Fitting an antibody to the loops of zinc finger protein 346

A surface made largely of loops, with charged, polar and greasy side chains mixed together, poses an awkward chemical problem. A binder has to cover the hydrocarbon while compensating each polar group for the water it gives up. Our surface of this kind belonged to zinc finger protein 346 from Hymenochirus, and the binder was an antibody Fv.

The target sequence, possibly just one domain of the protein, was: MADAFGSCGTAELPVGKEAVNRLIKENKHIFSDSQCKVCSAVLISESQKLAHYQSRKHANKYRRYMEIHQGEDFGLPKKLKTVS

The starting antibody was: VH: DVQLQESGPSLVKPSQTLSLTCSVTGDSIDIEIWSWIRKFPGNRLEYMGFVNDNGQTDYNPSLKSRISITRDTSKNQYYLDLNSVTTEDTATYYCANVLGTYWGQGTLVTVSA VL: DIVLTQSPATLSVTPGNSVSLSCRASQSVSSDLHWYQQKSHESPRLLIKYATERLSGIPSRFSGSGSGTDFTLSINSVETEDFGMYFCQQLEQLPLTFGGGTKLEIK

Backbone model:
């Protein structure tokens, strides 16, 4: 699990603007300042962006997304990291 | 990077539908929310609405049911339809992502008999 | 709709001097306020996002400040390429709205 997410129920979720912006930068194919494709969320204000990416609901959906995409095997590894 | 280009007619008659296309190219285009913005004579900017790749939309209430914004993800194109235009719809039309980091060049559309 | 009032409407300045452009919102927009520059025959260019965050590639002479209802774009030591229109935009609530603009022109 990437450090930006952390684990559920601890201080390992992204906390604060810098951590959220780092999460977005590391996952540019699925996250932006205005949209999370994993959660199908429109996030136009900064407060919407921060609240969404810091949420446990987002973290759970992101974990499931990564498990699904890393488990697809047409010659790919079982786990993939976001390259953006 | 990301590039946007508006295309469509430069002249439309009153009561007709104004139809424009925004063609998007470049990296990471699927994660952006694409919008239409117009600039009237006199430098007034108006947000018209947006669409994302899931088909979610928002429209400025000032345009009510006259506006439709749609997409064709296979072509990386987004469309504006504005029905029942009047001379007050004469403006330069821009496509842009909703946060304003990418803009097309703009296209002047004149509504005139 | 949130109304953004920009003042002054026109600002005449000699290159090398510093200026401040005002944007006032009819209700709080928190820090969800963007600043754009638009030169003649060009598209708008985003200078400052979220009231204070300068975009990559924007000269450091541009800075933004404020929150809530009162926002300022400052340009230290104006250069000739800075002349043109400046717009604020709020992104706190839909519909998104723009200010009426400030024209920055040579004195």
């Amino acid at each position: 699990m990437a450090d930006a997410f952390g684990s559920c129920g601890t201080a390992e979720l992204p906390v604060g603007k810098e951590a959220v912006n780092r999460l977005i930068k590391e996952n540019k194919h699925i996250f932006s300042d205005s949209q999370c494709k994993v959660c199908s969320a429109v996030l136009i204000s900064e407060s919407q962006k921060l609240a969404h990416y810091q949420s446990r609901k987002h973290a759970n959906k992101y974990r499931r997304y990564m498990e699904i995409h890393q488990g697809e095997d047409f010659g790919l590894p079982k786990k993939l990291k976001t390259v953006s | 990077d990301v590039q946007l280009q508006e295309s469509g007619p430069s002249l439309v008659k009153p009561s007709q539908t104004l139809s424009l296309t925004c063609s998007v190219t470049g990296d990471s285009i699927d994660i952006e929310i694409w919008s239409w913005i117009r600039k009237f004579p006199g430098n007034r900017l108006e947000y018209m609405g947006f669409v994302n790749d899931n088909g979610q939309t928002d429209y400025n209430p000032s345009l009510k049911s006259r506006i439709s914004i749609t997409r064709d993800t296979s072509k990386n194109q987004y469309y504006l339809d504005l029905n029942s235009v009047t001379t007050e719809d004469t403006a330069t039309y821009y496509c842009a992502n909703v946060l304003g980091t990418y803009w097309g060049q703009g296209t002047l559309v004149t509504v005139s008999a | 709709d949130i109304v953004l009032t920009q003042s002054p409407a026109t600002l005449s300045v000699t290159p090398g001097n510093s200026v401040s452009l005002s944007c006032r919102a009819s209700q709080s927009v928190s820090s969800d306020l963007h600043w754009y520059q638009q030169k003649s025959h060009e598209s708008p260019r985003l200078l400052i996002k979220y009231a204070t965050e300068r975009l990559s590639g924007i000269p450091s002479r541009f800075s933004g400040s404020g929150s809530g209802t009162d926002f300022t774009l400052s340009i230290n030591s104006v250069e000739t390429e800075d002349f043109g229109m400046y717009f604020c935009q709020q992104l706190e609530q839909l519909p998104l709205t723009f200010g009426g603009g400030t024209k920055l022109e040579i004195k």

I will write HC and LC for the heavy and light chains, numbered sequentially along each; residues without a chain label belong to the target. Every structure, and every gain, loss or tie, was a computational estimate rather than a measurement.

We began with isoleucine in place of LC Leu91, in CDR-L3. The starting antibody could not be placed reliably on the target, so the leucine had no known partners. When this mutation was evaluated, the predicted binding was about as tight as before. The placement remained uncertain, and the leucine stayed.

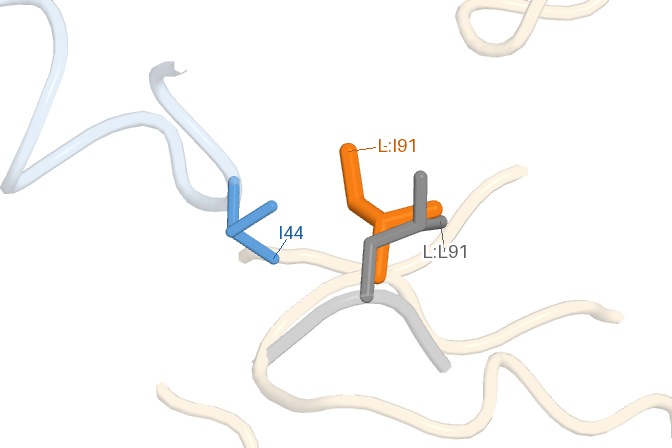
Isoleucine in place of LC Leu91 near Ile44, with the old side chain gray, the new one orange and target residues blue. The close-ups each come from a single predicted structure, whose polar contacts are dashed; a bond that most other predictions lack is treated as absent in the text.

Next came glutamine in place of HC Leu99, in CDR-H3, whose contacts were likewise unknown. The prediction put this candidate above the starting design. A credible complex now emerged, with the glutamine resting against Asp33. A polar amide plausibly suited that acidic neighbor better than hydrocarbon did. This became the best design so far.

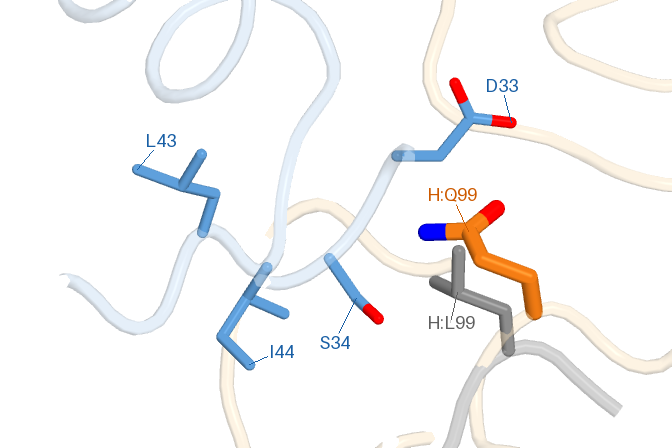
Glutamine in place of HC Leu99, with Asp33, Ser34, Leu43 and Ile44.

We then had valine in place of HC Ile31 and isoleucine in place of LC Leu94. HC Ile31, in CDR-H1, lay against Ile30, Phe31, Ser32 and Lys37, with backbone hydrogen bonds to Ser32 and Gln35; LC Leu94 had no consistent partner. The pair left the predicted association essentially unaltered. Valine, branched like isoleucine but a carbon shorter, preserved all those contacts. The LC isoleucine found no partner, and LC Asp32 no longer leaned on Glu46. Neither mutation was kept.

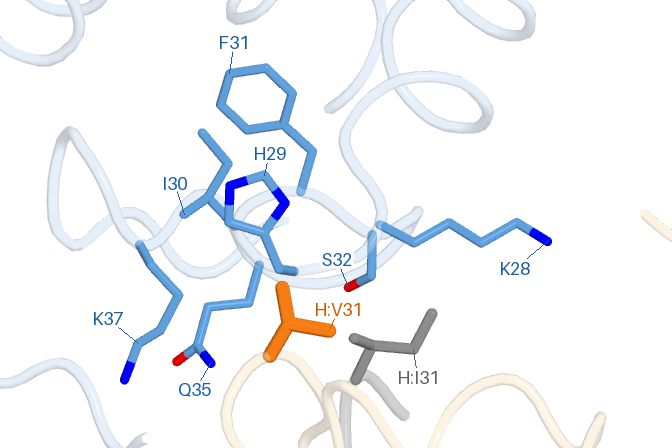
Valine in place of HC Ile31, with the target's Lys28 through Ser32, Gln35 and Lys37.

Another candidate carried glutamate in place of HC Asp30, tyrosine in place of HC Glu32 and leucine in place of LC Asp32. HC Asp30 hydrogen-bonded to Gln35 through its backbone, HC Glu32 grazed Ser34 and Gln35, and LC Asp32 met Ser45 and Glu46, hydrogen-bonding to the latter's backbone. For this variant, predicted binding strength shrank sharply, and no reliable placement survived. Leucine could not supply a side-chain hydrogen bond, but any of the three might have been responsible.

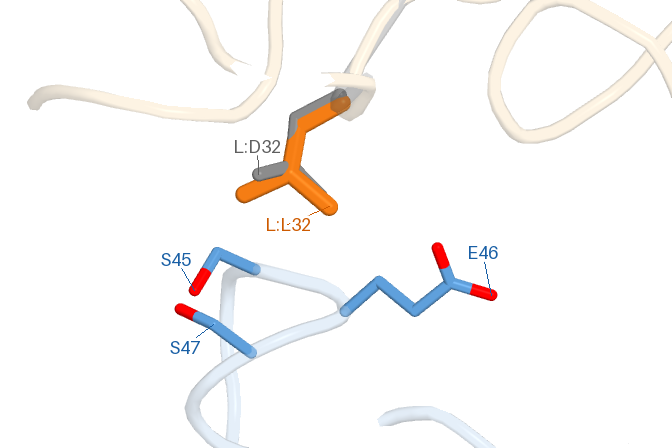
Leucine in place of LC Asp32, laid onto the earlier pose, with Ser45, Glu46 and Ser47.

We turned to leucine in place of LC Ser31, which only brushed Glu46. Carrying this mutation, the modelled complex appeared about as stable as the best design so far. Leucine also just brushed Glu46, suggesting that the added hydrocarbon had little to cover. Elsewhere, HC Ile31 lost its hydrogen bond to Ser32. The serine stayed.

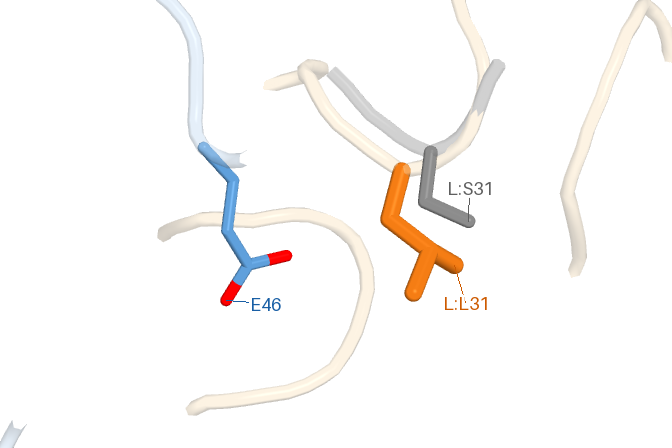
Leucine in place of LC Ser31, beside Glu46.

Then came tryptophan in place of both HC Ser28 and HC Ile31, with aspartate in place of LC Tyr50. The serine skimmed Lys28, the isoleucine held its patch around Phe31, and the tyrosine lay against Glu46. If tested, this candidate would be expected to come out behind the best design so far. It could not be positioned with confidence. Crowding by the tryptophans and repulsion between aspartate and Glu46 were both possible causes.

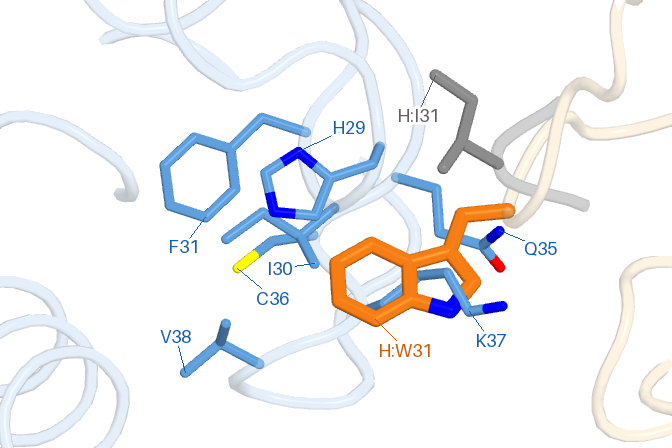
Tryptophan in place of HC Ile31, laid onto the earlier pose, with His29 through Phe31 and Gln35 through Val38.

We also saw aspartate in place of LC Ser31, the serine at the fringe of Glu46. Evaluated alone, this mutation gave a looser predicted binder, with no dependable placement. Since the larger leucine had been tolerated, the likely trouble was a negative charge beside the target's glutamate.

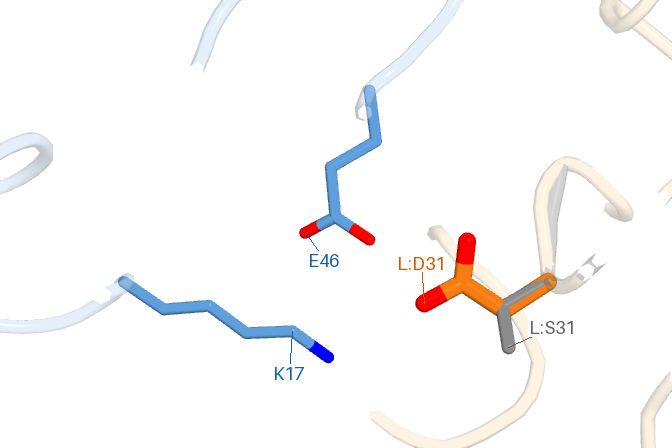
Aspartate in place of LC Ser31, laid onto the earlier pose, with Lys17 and Glu46.

The next candidate combined aspartate in place of HC Asn54, lysine in place of LC Leu91 and glutamine in place of LC Glu92. All three old contacts were faint: the asparagine with Ser40, the leucine with Ile44 and Ser45, the glutamate with Ser45. The calculation placed this candidate far above the best design so far, and all three mutations were carried forward.

The pose shifted. HC Asp54, in CDR-H2, formed a salt bridge with Lys37, while both LC residues merely skirted Ile44 and Ser45. HC Asp30 reached Lys28, the HC Glu32 backbone bonded to Gln35, and HC Gln56 bonded to the Ser40 backbone. HC Ile31 gave up its two earlier hydrogen bonds, and HC Gln99 eased away from Asp33. The charge pair was an attractive explanation, but it could not be separated from the other changes.

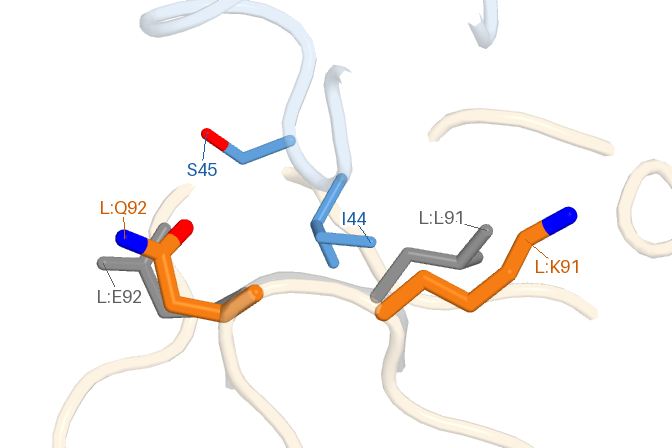
Lysine in place of LC Leu91 and glutamine in place of LC Glu92, with Ile44 and Ser45.

We next had asparagine in place of HC Asp54, the partner of Lys37, and leucine in place of HC Gln99, now lightly touching Ser32, Asp33 and Ser34. Relative to the best design so far, these two reversions weakened the predicted association. Asparagine hydrogen-bonded to Ser40 instead of pairing with Lys37, leucine pressed against Asp33 and Ser34, and the new contacts of HC Asp30 and HC Glu32 disappeared. The lost charge pair, hydrocarbon against polar groups, or both could have mattered.

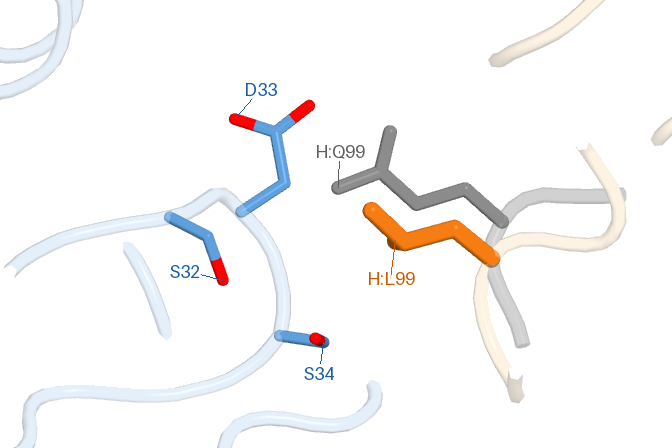
Leucine in place of HC Gln99, with Ser32, Asp33 and Ser34.

Then we had serine in place of HC Ile31. By now the isoleucine made a backbone-to-backbone hydrogen bond with Lys28 and nestled among His29, Ile30, Phe31, Ser32, Gln35 and Lys37. For the serine variant, computed binding strength fell steeply. No trustworthy pose remained, probably because a small polar side chain could not fill that patch.

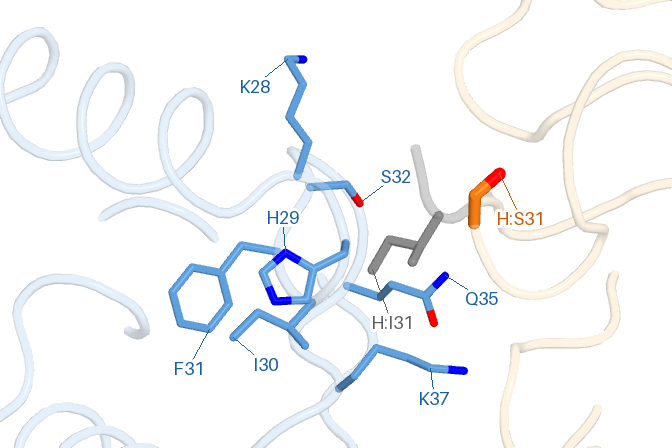
Serine in place of HC Ile31, laid onto the earlier pose, with Lys28 through Ser32, Gln35 and Lys37.

Another pairing put leucine in place of HC Ile33, which rested on Ser34, Gln35 and Val42, and glutamate in place of HC Asp54, bridged to Lys37. Carrying both, the complex appeared about as stable in the prediction as the best design so far. Leucine kept the same partners, but glutamate only grazed Lys37 and Ser40. HC Asn52 gained contact with Gln35, while HC Asp30 left Lys28. The salt bridge therefore seemed dispensable, at least here. Neither mutation was adopted.

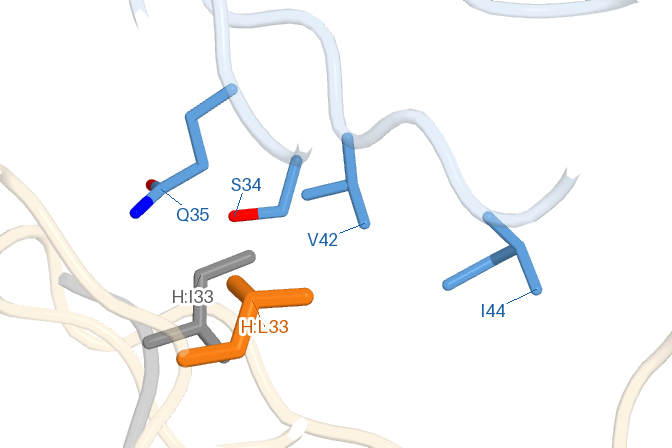
Leucine in place of HC Ile33, with Ser34, Gln35, Val42 and Ile44.

We moved to tyrosine in place of HC Ile29, which had only glancing contact with Lys28 and His29. If tested, this candidate would be expected to finish far behind the best design so far. Its placement became uncertain. The slight original contacts did not explain this; perhaps the ring disturbed the shape of CDR-H1.

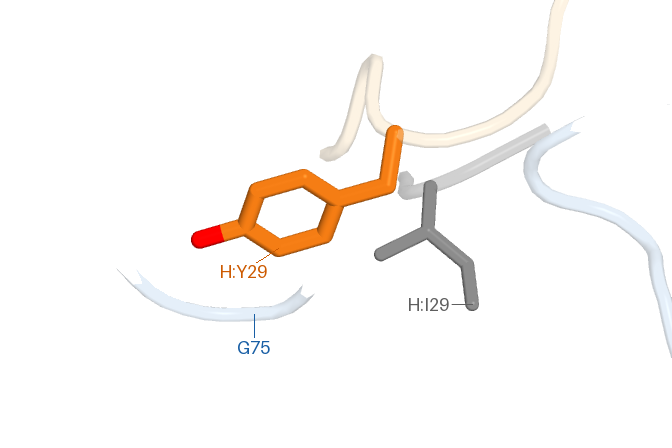
Tyrosine in place of HC Ile29, laid onto the earlier pose, with the target's Gly75.

Next were serine in place of HC Gly26 and leucine in place of HC Val98, neither of which had regularly touched the target. On evaluation, this candidate was a tighter predicted binder, and it became the best design so far. The serine still had no partner, the leucine just reached Ser34 and Ile44, and HC Ile29 settled against His29. A subtle adjustment of the loops was possible, but neither mutation could be credited alone.

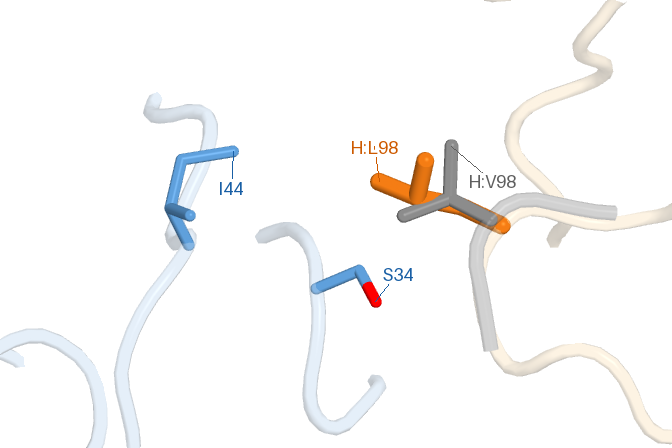
Leucine in place of HC Val98, with Ser34 and Ile44.

We then had glutamate in place of HC Asp53, valine in place of HC Asp54 and aspartate in place of LC Leu96. HC Asp53 brushed Lys37, HC Asp54 formed the salt bridge to it, and the leucine brushed Ile44. The calculation placed this candidate far below the best design so far. Glutamate only skimmed Gln35 and Lys37, and the other two lost touch with the target. New contacts from LC Asp32 and LC Tyr50 apparently could not offset losing the bridge and the holds of HC Glu32 and HC Gln56. No single mutation could be blamed.

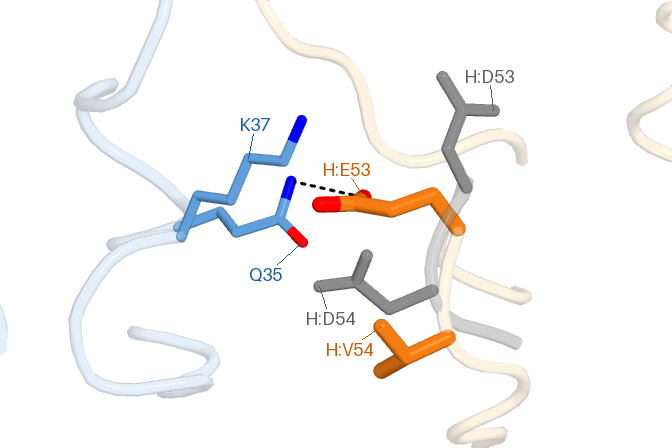
Glutamate in place of HC Asp53 and valine in place of HC Asp54, with Gln35 and Lys37.

Serine in place of HC Ile31 came up again in the updated design, where the isoleucine still bonded to Lys28 and sat among the same six residues. Relative to the best design so far, it weakened the predicted association. Serine retained the backbone bond and added a hydrogen bond to Gln35, while HC Asp53 took over the Lys37 bridge from HC Asp54. The broad packing was gone, and polar contacts seemed a poor substitute.

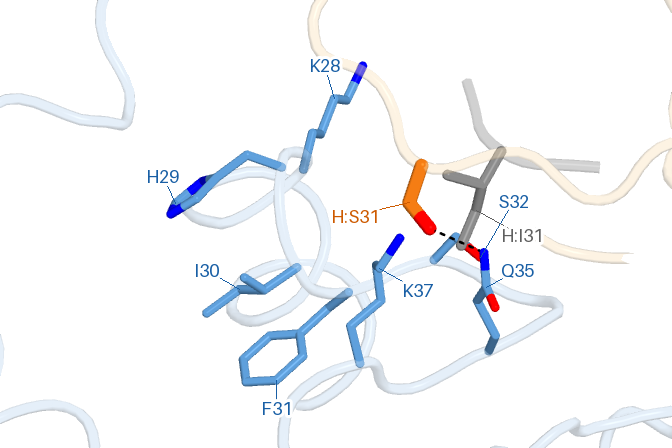
Serine in place of HC Ile31, with Lys28 through Ser32, Gln35 and Lys37.

We also had tryptophan in place of HC Ile31, alone this time, at that same patch around Phe31. For this variant, predicted binding strength dropped greatly. The ring touched all six residues, but the backbone bond to Lys28 vanished, along with contacts from HC Ile29, HC Asp30 and HC Glu32. Its bulk probably pried the loop away.

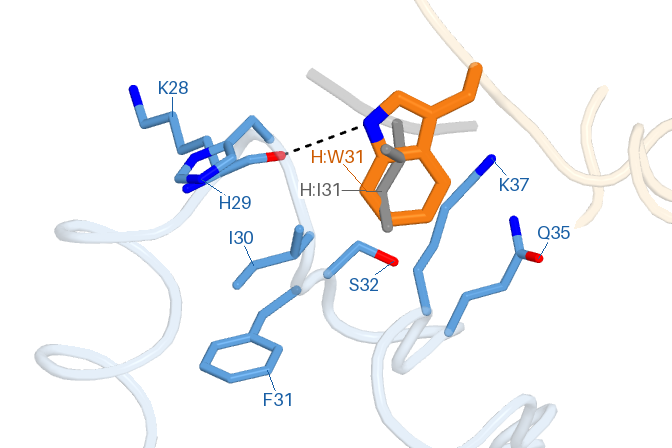
Tryptophan in place of HC Ile31, with Lys28 through Ser32, Gln35 and Lys37.

Another candidate had leucine in place of HC Ile31, arginine in place of HC Ile33 and threonine in place of LC Tyr50. The old residues covered the Phe31 patch, the surface of Ser34, Gln35 and Val42, and Glu46, respectively. Carrying all three, the modelled complex appeared far less stable, with no convincing pose. Arginine beside Val42 was one suspect, but altered branching or the missing aromatic ring could also have contributed.

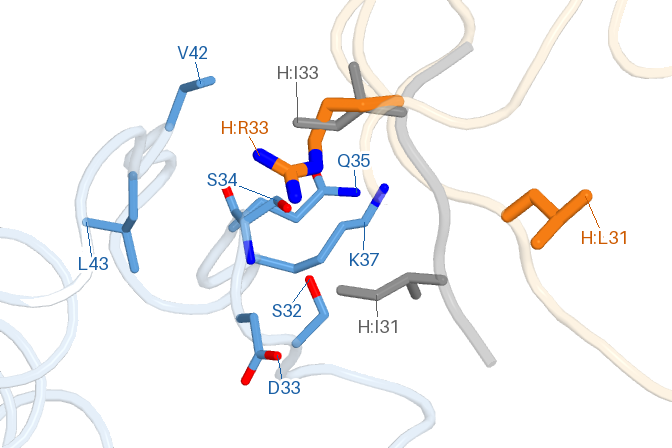
Leucine in place of HC Ile31 and arginine in place of HC Ile33, laid onto the earlier pose, with Ser32 through Gln35, Lys37, Val42 and Leu43.

Then came histidine in place of HC Ile31, with its Lys28 bond and six neighbors. If tested, this candidate would be expected to trail the best design so far by a wide margin. Histidine retained only Lys37, and although HC Asp53 gained a bridge to that lysine, HC Ile29, HC Glu32 and HC Gln56 all lost contacts. A flat, polar ring seemed a poor match for this patch.

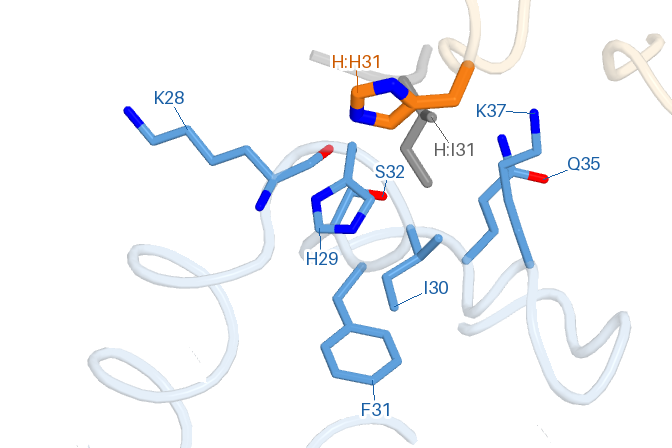
Histidine in place of HC Ile31, with Lys28 through Ser32, Gln35 and Lys37.

The overall best design thus carried HC Ser26, Asp54, Leu98 and Gln99, with LC Lys91 and Gln92. It was predicted to bind far better than the start, though its interface was modelled with only moderate confidence.

Its sequence was: VH: DVQLQESGPSLVKPSQTLSLTCSVTSDSIDIEIWSWIRKFPGNRLEYMGFVNDDGQTDYNPSLKSRISITRDTSKNQYYLDLNSVTTEDTATYYCANLQGTYWGQGTLVTVSA VL: DIVLTQSPATLSVTPGNSVSLSCRASQSVSSDLHWYQQKSHESPRLLIKYATERLSGIPSRFSGSGSGTDFTLSINSVETEDFGMYFCQQKQQLPLTFGGGTKLEIK

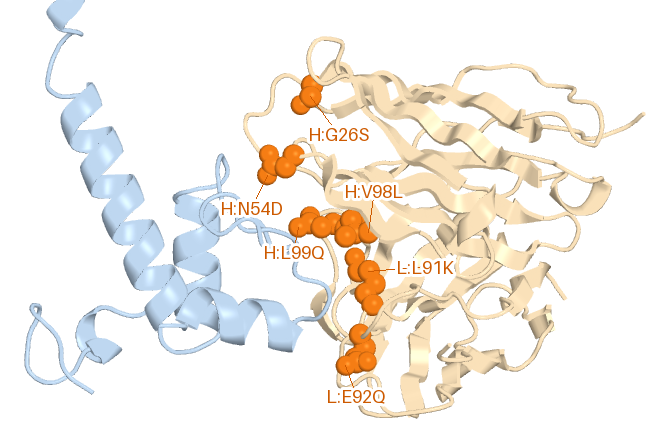
The whole final complex, with the target pale blue, the binder pale orange and side chains that differ from the start as orange spheres.

So what did this target want? The predictions favored an interface centered on CDR-H1, with a compact, branched hydrocarbon at HC position 31. Isoleucine served, as did valine in the earlier pose, whereas serine, histidine and tryptophan fared poorly. Around it were HC Ile29 against His29, HC Asp30 salt-bridged to Lys28, the HC Glu32 backbone bonded to Gln35, and isoleucine or leucine at HC position 33 over Val42.

In CDR-H2, the predictions leaned toward an acid at HC position 54, near Lys37, although it was never changed alone. HC Asn52 and HC Gln56 supplied hydrogen bonds to Gln35 and Ser40, and HC Phe50 covered Val42. Near Asp33, glutamine was favored over leucine at HC position 99. The light chain completed the site, with LC Leu94 on Ile44, LC Asp32 and LC Tyr50 at Glu46, and LC Glu53 paired with Lys17, though close to the like-charged Glu46. The predictions argued against adding another acid there at LC position 31, against tyrosine at HC position 29, and against trading the snug fit of HC Ile31 for bulk or polarity.